The starting design is a nanobody, a single antibody domain of 113 residues, placed against the probable transcription termination protein NusA from unclassified Halobacteriales. Every structure and every outcome described here is computed by a structure prediction model, and none has been tested at the bench. Numbering simply runs in sequence along each chain.

Target sequence: MIRLSDEARQLIGFIETESGATVRDCLVGDERVVFVVAPGEMADAIGPQGKTVARIEERVNKRVELVEDADDPDIFVANALRPAAVYDVTVRDREGDTVAYAEVNTADFGAAIGRDGQNIQTATELADRHFDIDGIELAPEPESLLDAVTEARASRSSPRARSCANSLGGRSSP
Starting nanobody sequence: QVQLQESGGGLVQAGGSLRLSCAASGNTSGLPNFGWYRQAPGKEREFVAAILPGGPEVYADSVKGRFTISRDNAKNTVYLQMNSLKPEDTAVYYCASLWTKYWGQGTQVTVSS

Predicted complex (target, then binder):
Amino acid sequence: MIRLSDEARQLIGFIETESGATVRDCLVGDERVVFVVAPGEMADAIGPQGKTVARIEERVNKRVELVEDADDPDIFVANALRPAAVYDVTVRDREGDTVAYAEVNTADFGAAIGRDGQNIQTATELADRHFDIDGIELAPEPESLLDAVTEARASRSSPRARSCANSLGGRSSP
Amino acid sequence: QVQLQESGGGLVQAGGSLRLSCAASGNTSGLPNFGWYRQAPGKEREFVAAILPGGPEVYADSVKGRFTISRDNAKNTVYLQMNSLKPEDTAVYYCASLWTKYWGQGTQVTVSS
Repeated sequence: MIRLSDEARQLIGFIETESGATVRDCLVGDERVVFVVAPGEMADAIGPQGKTVARIEERVNKRVELVEDADDPDIFVANALRPAAVYDVTVRDREGDTVAYAEVNTADFGAAIGRDGQNIQTATELADRHFDIDGIELAPEPESLLDAVTEARASRSSPRARSCANSLGGRSSP
Repeated sequence: QVQLQESGGGLVQAGGSLRLSCAASGNTSGLPNFGWYRQAPGKEREFVAAILPGGPEVYADSVKGRFTISRDNAKNTVYLQMNSLKPEDTAVYYCASLWTKYWGQGTQVTVSS
């Protein structure tokens, strides 16, 4: 169960009223606010030409970021790592920790980590809040289709269907 | 259980250099990502640098061009070479693995003018 502060609940109410989108979580930080938006509703939450997000940013004097929710932890982690191109996510237990292994385009490692590490830190916090995932491990994408098949056999990971959607996904903030 | 131990901190004049080390011991087969973080008094802990499987390195903007992260897999050790140090770099420096939840004890770096 996700627990929300009074400030988070107020901000969710504001963005839902302005946009009509359903928002499932809100992280309020010192420099930014992150909303978790119901699947398929990112465009509604962003609003025409980003005006809804811009209004929230004016209200809180902080940057606003959006993450699309998902019921599958693999898809959720891939969404949280946007704009990085994520090819696959495998969640495994290692010595009492639950770890998500994300195969990321090597050119996108910087994007996955984000400026000052903010993207990976947010993704890890959300993965923990929503799925009790203790950490996210970045790995390079397989070099070929055969390498990807070989790794999938070894890991018994989730399907890769969401990787294509994630590489084409829209940005929630500038 | 994995333990992380930082070393190499100390007092240095502005413009000087230090090399920090982070030695990992215990079951290290699952430590593919390492990062360095720092925390100045009264401030939140901030990301400094990371080194990933295959060797890609990522740096915070404030240290880019001055700091270099590297690792020696044979020694299970990660290094942070810090050049052109500034008083703003004064902090306790921590190494961490993304998935162990444990941080090292930290090593103090103090840069004086």

The nanobody sits on a patch that is greasy in the middle and charged around the edge. Its Leu52 packs on the target's Phe109 and Leu138, Phe47 and Val58 lie against Ile113, and Pro56 covers Phe109. In the first loop, CDR1, Asn27 hydrogen-bonds to the target's Glu95, while the side chain of Asn33 hydrogen-bonds to the backbone of Leu138. The third loop, CDR3, adds little beyond Lys101, which packs on Asp134. Acidic target residues, including Asp97, Asp128 and Asp134, lie around that loop.

The first mutant is Leu31Thr + Val58Asn + Leu98Met. Leu31 in CDR1 and Leu98 in CDR3 have no steady contact with the target, while Val58 in CDR2 packs on Ile113. The trio is predicted to boost binding strongly, and all three replacements are carried forward. Met98 now packs on the target's Asp97, Val99, Asp134 and Gly135, Asn58 keeps Ile113, and Thr31 only grazes Glu137. The new Met98 contacts probably contribute, though the trio cannot be separated.

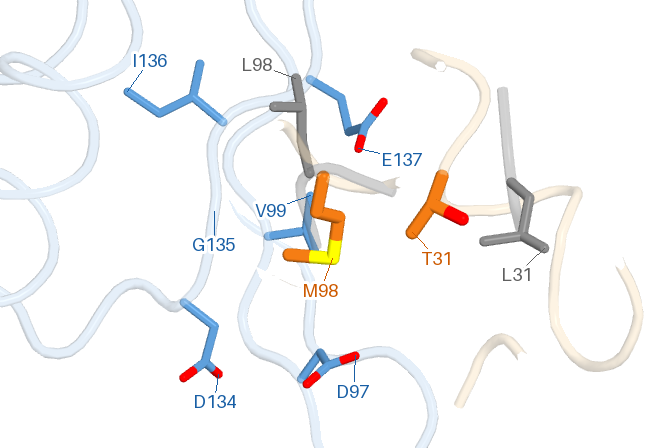
Leu98Met and Leu31Thr near the target's Asp97, Val99, Asp134 and Glu137, with the old side chains gray, the new ones orange and the target's residues blue. Here and below, any dashes link polar atoms that lie close in one sampled model; the text goes by what most predictions agree on, which may be fewer bonds.

Next comes Ser29Asp + Asn33Arg, both in CDR1. Ser29 lies at the fringe, near the target's Arg94. Asn33 is busier, bonding to Glu137 and, through its side chain, to the backbone of Leu138. This mutant is predicted to diminish binding severely, so Ser29 and Asn33 stay. The model no longer settles on a placement, which leaves no new contacts to read. Arginine is much larger than asparagine and charged, so it probably cannot replace Asn33's compact fit.

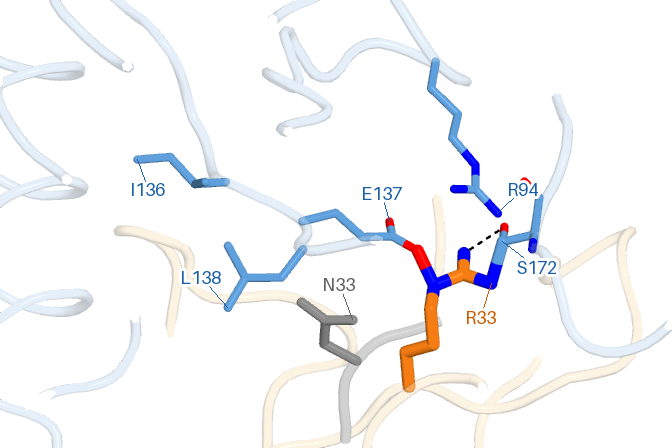
Asn33Arg near the target's Arg94, Glu137 and Leu138.

The next mutant, Leu52Glu + Pro56Ala, changes two CDR2 residues. Leu52 packs on the target's Phe109 and Leu138, and Pro56 also packs on Phe109. Predicted binding falls steeply, the complex loses its defined placement, and both replacements are dropped. A negative charge set among greasy target residues is a likely cause, although the smaller Ala56 may add to the loss.

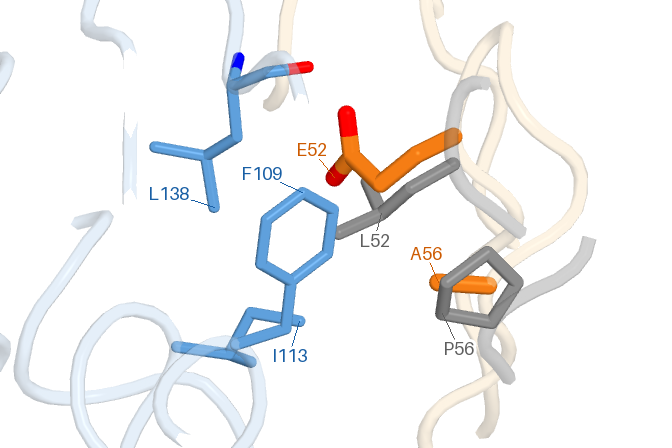
Leu52Glu and Pro56Ala near the target's Phe109, Ile113 and Leu138.

Pro56Asn + Trp99Phe follows. Pro56 packs on the target's Phe109. Trp99, in CDR3, packs on Ile113, Ile120 and Leu138, and its side chain hydrogen-bonds to the backbone of Ile136. The pair is predicted to boost binding plainly, and it joins the best design so far. Phe99 keeps all three greasy contacts and bonds to Ile136 backbone to backbone, while Asn56 still covers Phe109. Nearby, Lys101 trades its salt bridges with Asp97 and Asp134 for one with Asp128. Phenylalanine is smaller than tryptophan yet still aromatic, which may suit this pocket.

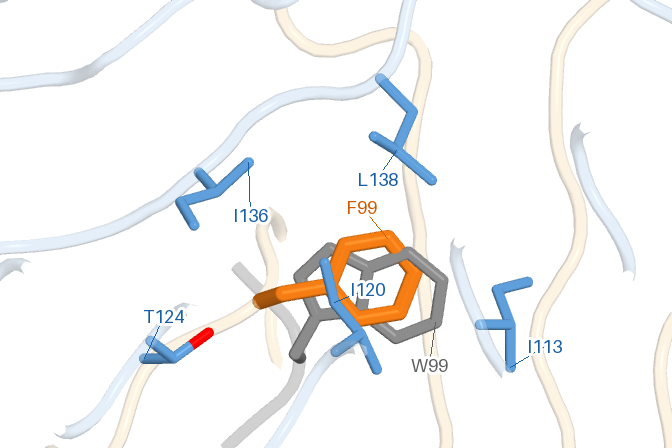
Trp99Phe near the target's Ile113, Ile120, Ile136 and Leu138.

The mutant Pro53Val + Glu57Thr + Met98Leu touches CDR2 twice and CDR3 once. Pro53 packs on the target's Phe109 and Pro140, Glu57 has no steady contact, and Met98 packs on Asp97, Val99, Asp134 and Gly135. Together the three are predicted to diminish binding greatly, and none is kept. Val53 and Leu98 make only glancing contacts, and Thr57 makes none that lasts. Losing the reach of methionine's long, flexible side chain is a plausible part of the cost.

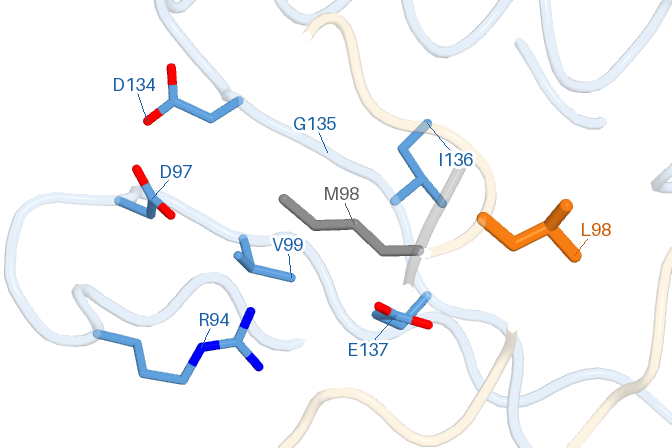
Met98Leu near the target's Asp97, Val99, Asp134 and Gly135.

In Asn33Tyr + Phe99Ser, one replacement falls in CDR1 and one in CDR3. Asn33 bonds to the target's Glu137 and to the backbone of Leu138, and Phe99 fills the space between Ile113, Ile120 and Leu138. Binding is predicted to drop sharply, with no dependable placement, so both old residues return. Serine is small and polar, and probably leaves the greasy pocket poorly filled, but the bulk of Tyr33 could matter too.

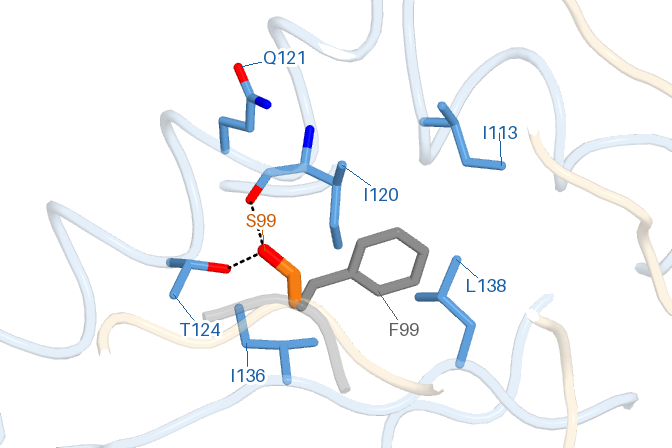
Phe99Ser near the target's Ile113, Ile120, Ile136 and Leu138.

Asn27Thr + Pro32Gly stays within CDR1. Asn27 packs on the target's Glu95, and Pro32 packs on Glu137. This mutant is predicted to leave binding about where it was, and the best design so far keeps Asn27 and Pro32. Thr27 hydrogen-bonds to Glu95, and Gly32 bonds to Glu137 through its backbone. Each position still meets the same target residue, which fits the flat result.

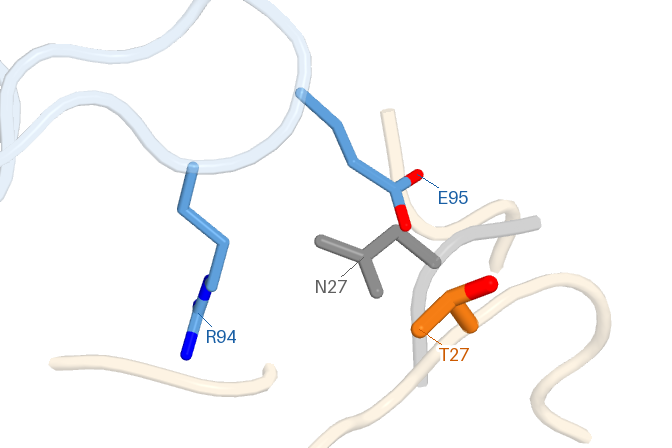
Asn27Thr near the target's Arg94 and Glu95.

Asn27Phe + Thr100Leu returns to position 27 and adds one in CDR3. Asn27 packs on the target's Glu95, and the side chain of Thr100 hydrogen-bonds to the backbone of Asp134. Predicted binding drops heavily, and neither replacement is retained. Phe27 finds no steady partner, while Leu100 packs on Gln121 instead. Both new side chains are greasy where the old ones are polar, so lost polar contacts are a likely reason.

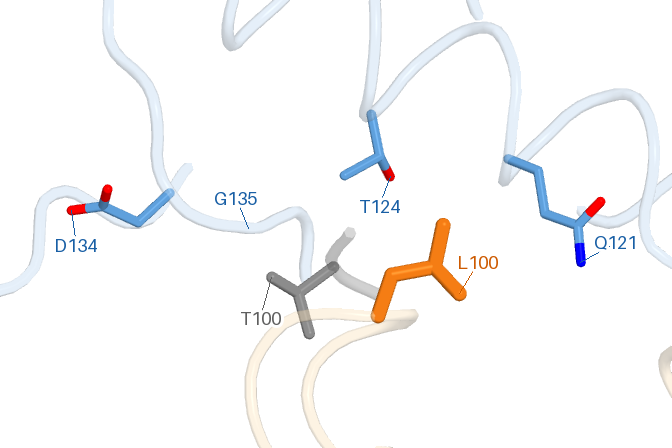
Thr100Leu near the target's Gln121, Thr124, Asp134 and Gly135.

The next mutant is Leu52Phe + Asn58Arg + Phe99Tyr. Leu52 packs on the target's Phe109, Ile113 and Leu138, Asn58 on Ile113, and Phe99 on Ile113, Ile120 and Leu138. The three together are predicted to diminish binding severely, and the best design so far stands. No reliable placement emerges. All three positions face greasy residues, and the changes bring extra bulk, a charge and a hydroxyl group; which one hurts most cannot be told.

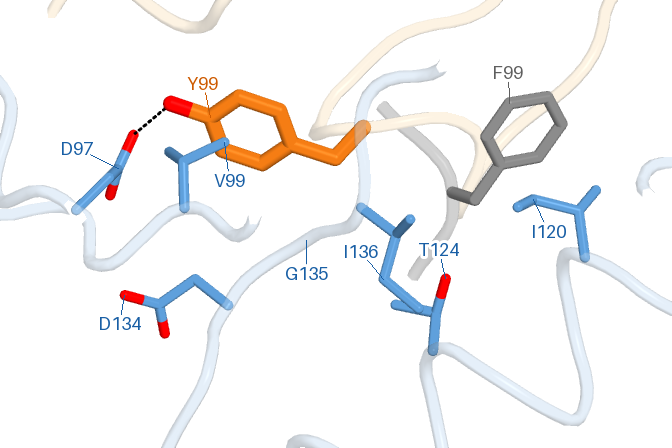
Phe99Tyr near the target's Val99, Ile120, Thr124 and Ile136.

Gly30Asp + Thr31Ile + Phe99Val comes next. Gly30 bonds to the target's Arg94 through its backbone, Thr31 packs on Arg94, and Phe99 packs on Ile113, Ile120 and Leu138. The mutant is predicted to bind far more weakly, and all three replacements are discarded. Asp30 and Ile31 hold no steady contact, and Val99 reaches only Ile120 and Thr124. Valine is greasy but small and not aromatic, so it probably underfills the pocket.

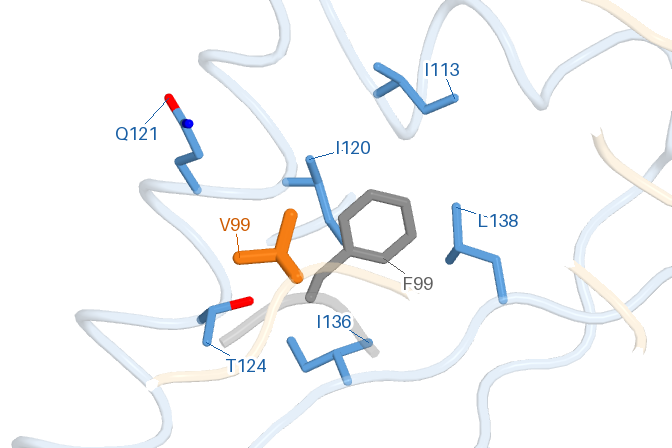
Phe99Val near the target's Ile113, Ile120, Thr124 and Leu138.

Gly30Leu + Asn33Lys alters CDR1 again. Gly30 bonds to the target's Arg94 through its backbone, and Asn33 holds Glu137 and Leu138. Binding is predicted to fall drastically, the placement becomes uncertain, and Gly30 and Asn33 remain. Lysine's long charged chain probably cannot stand in for asparagine, even with Glu137 close by, though Leu30 may share the blame.

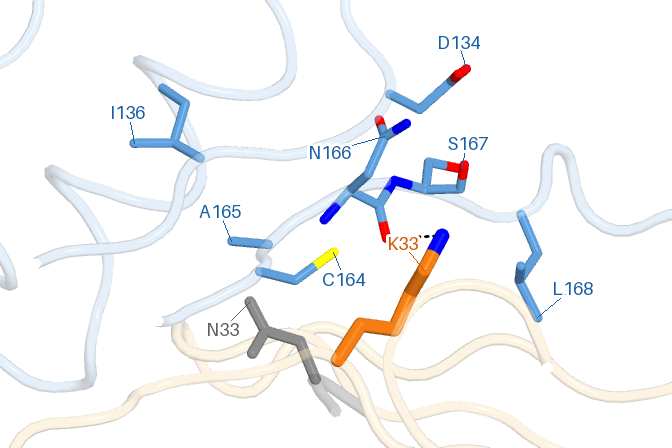
Asn33Lys near the target's Asp134, Ile136 and Asn166.

Gly26His + Ala50Ser works at the margin. Gly26 has no steady target contact, and Ala50, in CDR2, only brushes Ile113. Even so, the pair is predicted to diminish binding greatly, and it is not carried forward. No trustworthy placement is found, and the old contacts are too slight to explain so large a loss.

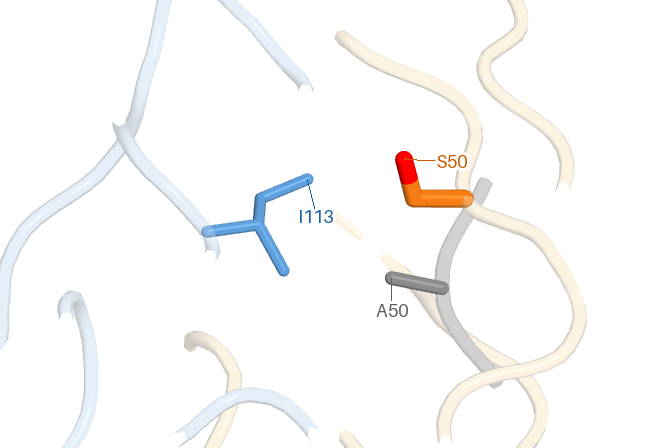
Ala50Ser near the target's Ile113.

Pro32Tyr + Tyr102Arg pairs CDR1 with CDR3. Pro32 packs on the target's Glu137, while Tyr102 hydrogen-bonds to Asp128 and packs on Asp134. The pair is predicted to give binding a plain boost, and both replacements enter the best design so far. Tyr32 packs on Tyr101 and Ala139 and bonds to Glu137 through its backbone. Arg102 forms salt bridges with Asp97 and Asp134. Placing a positive charge between two acids is a likely source of the gain, with the share of Tyr32 unresolved.

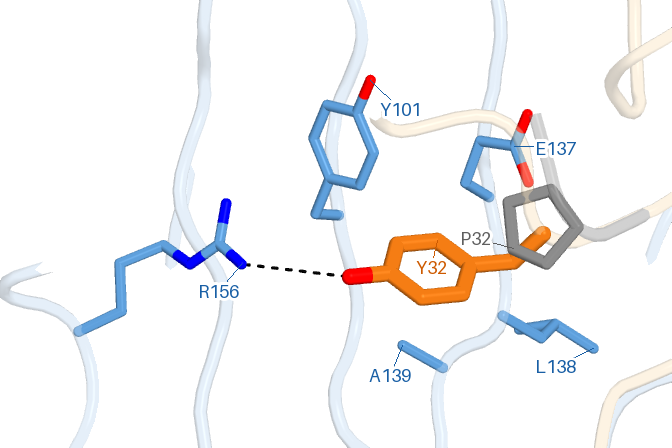
Pro32Tyr near the target's Tyr101, Glu137, Leu138 and Ala139.

Phe99Glu + Lys101Ser changes two CDR3 residues. Phe99 packs on the target's Ile113, Ile120, Ile136 and Leu138, and Lys101 forms salt bridges with Glu125 and Asp128. This mutant is predicted to diminish binding severely, and Phe99 and Lys101 stay. The placement is lost. The pair puts a negative charge among greasy residues and removes a positive one beside acids, both plausibly harmful.

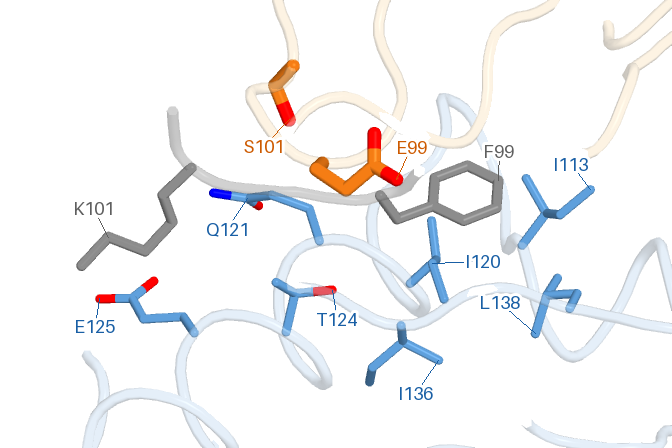
Phe99Glu and Lys101Ser near the target's Ile113, Ile120, Glu125 and Leu138.

Asn27Ser + Phe99Tyr follows. Asn27 hydrogen-bonds to the target's Glu95, and Phe99 packs on its four greasy neighbors. Predicted binding again falls a long way, and the best design so far is unchanged. Ser27 hardly meets Glu95, and Tyr99 shifts to Ile120, Gln121 and Thr124, while Met98 loses several contacts. Tyrosine's added hydroxyl probably sits poorly in so greasy a place.

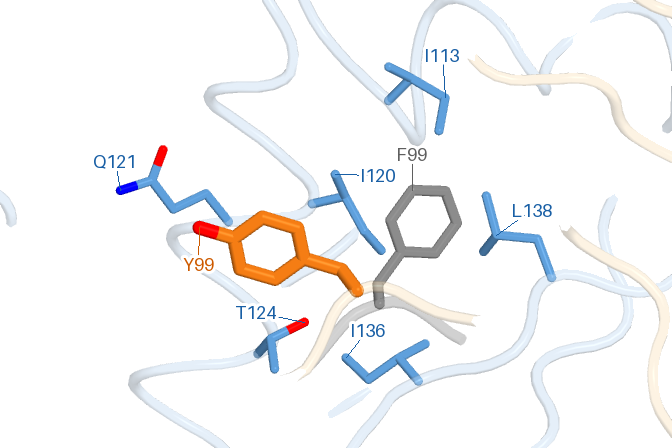
Phe99Tyr near the target's Ile113, Ile120, Gln121 and Thr124.

Gly30Ser + Thr31Ser makes two small changes in CDR1. Gly30 bonds to the target's Arg94 and Tyr101 through its backbone, and Thr31 hydrogen-bonds to Arg94. Predicted binding is essentially level, so Gly30 and Thr31 are kept. Ser30 holds the same backbone bonds and also packs on Tyr101, and Ser31 keeps its bond to Arg94. With these contacts preserved, little change is unsurprising.

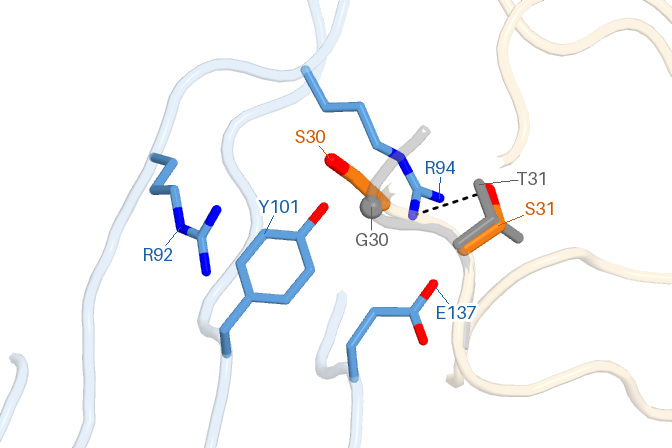
Gly30Ser and Thr31Ser near the target's Arg94, Tyr101 and Glu137.

The best design overall is therefore the mutant that gained Pro32Tyr + Tyr102Arg. It differs from the start by Leu31Thr, Pro32Tyr, Pro56Asn, Val58Asn, Leu98Met, Trp99Phe and Tyr102Arg, and is predicted to bind far more strongly.

Final nanobody sequence: QVQLQESGGGLVQAGGSLRLSCAASGNTSGTYNFGWYRQAPGKEREFVAAILPGGNENYADSVKGRFTISRDNAKNTVYLQMNSLKPEDTAVYYCASMFTKRWGQGTQVTVSS

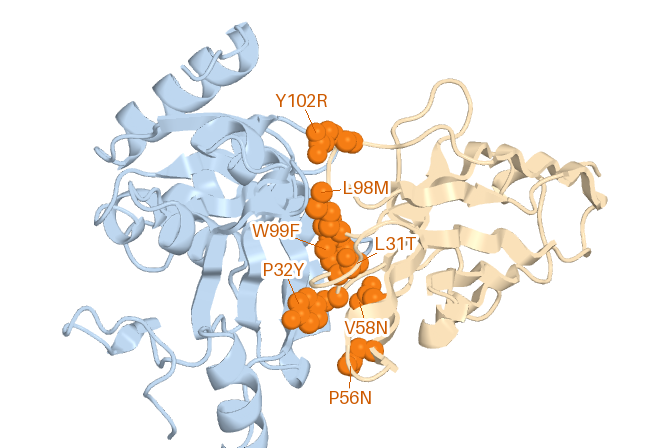
The whole final complex, with the target pale blue, the nanobody pale orange and the side chains that differ from the start shown as orange spheres.

What the predictions favor is a greasy center with a polar, well-matched rim. At the center, position 99 favors phenylalanine: serine, valine, glutamate and tyrosine all come with large predicted losses, though always beside other replacements. Leu52 supports it against Phe109, Ile113 and Leu138, and mutants with glutamate or phenylalanine there fare badly. Position 98 favors methionine over leucine in both directions tried, again never alone.

At the rim, Asn33 looks hard to replace, since every mutant carrying arginine, lysine or tyrosine there loses heavily. Near the target's acids, Lys101 and Arg102 supply fitting positive charge. Positions 27, 30 and 31 tolerate small polar residues in some mutants, provided the contacts with Glu95 and Arg94 survive. The things to avoid are charge in the greasy center, bulk at Asn33, and the assumption that a quiet position is a free one, as Gly26His + Ala50Ser shows.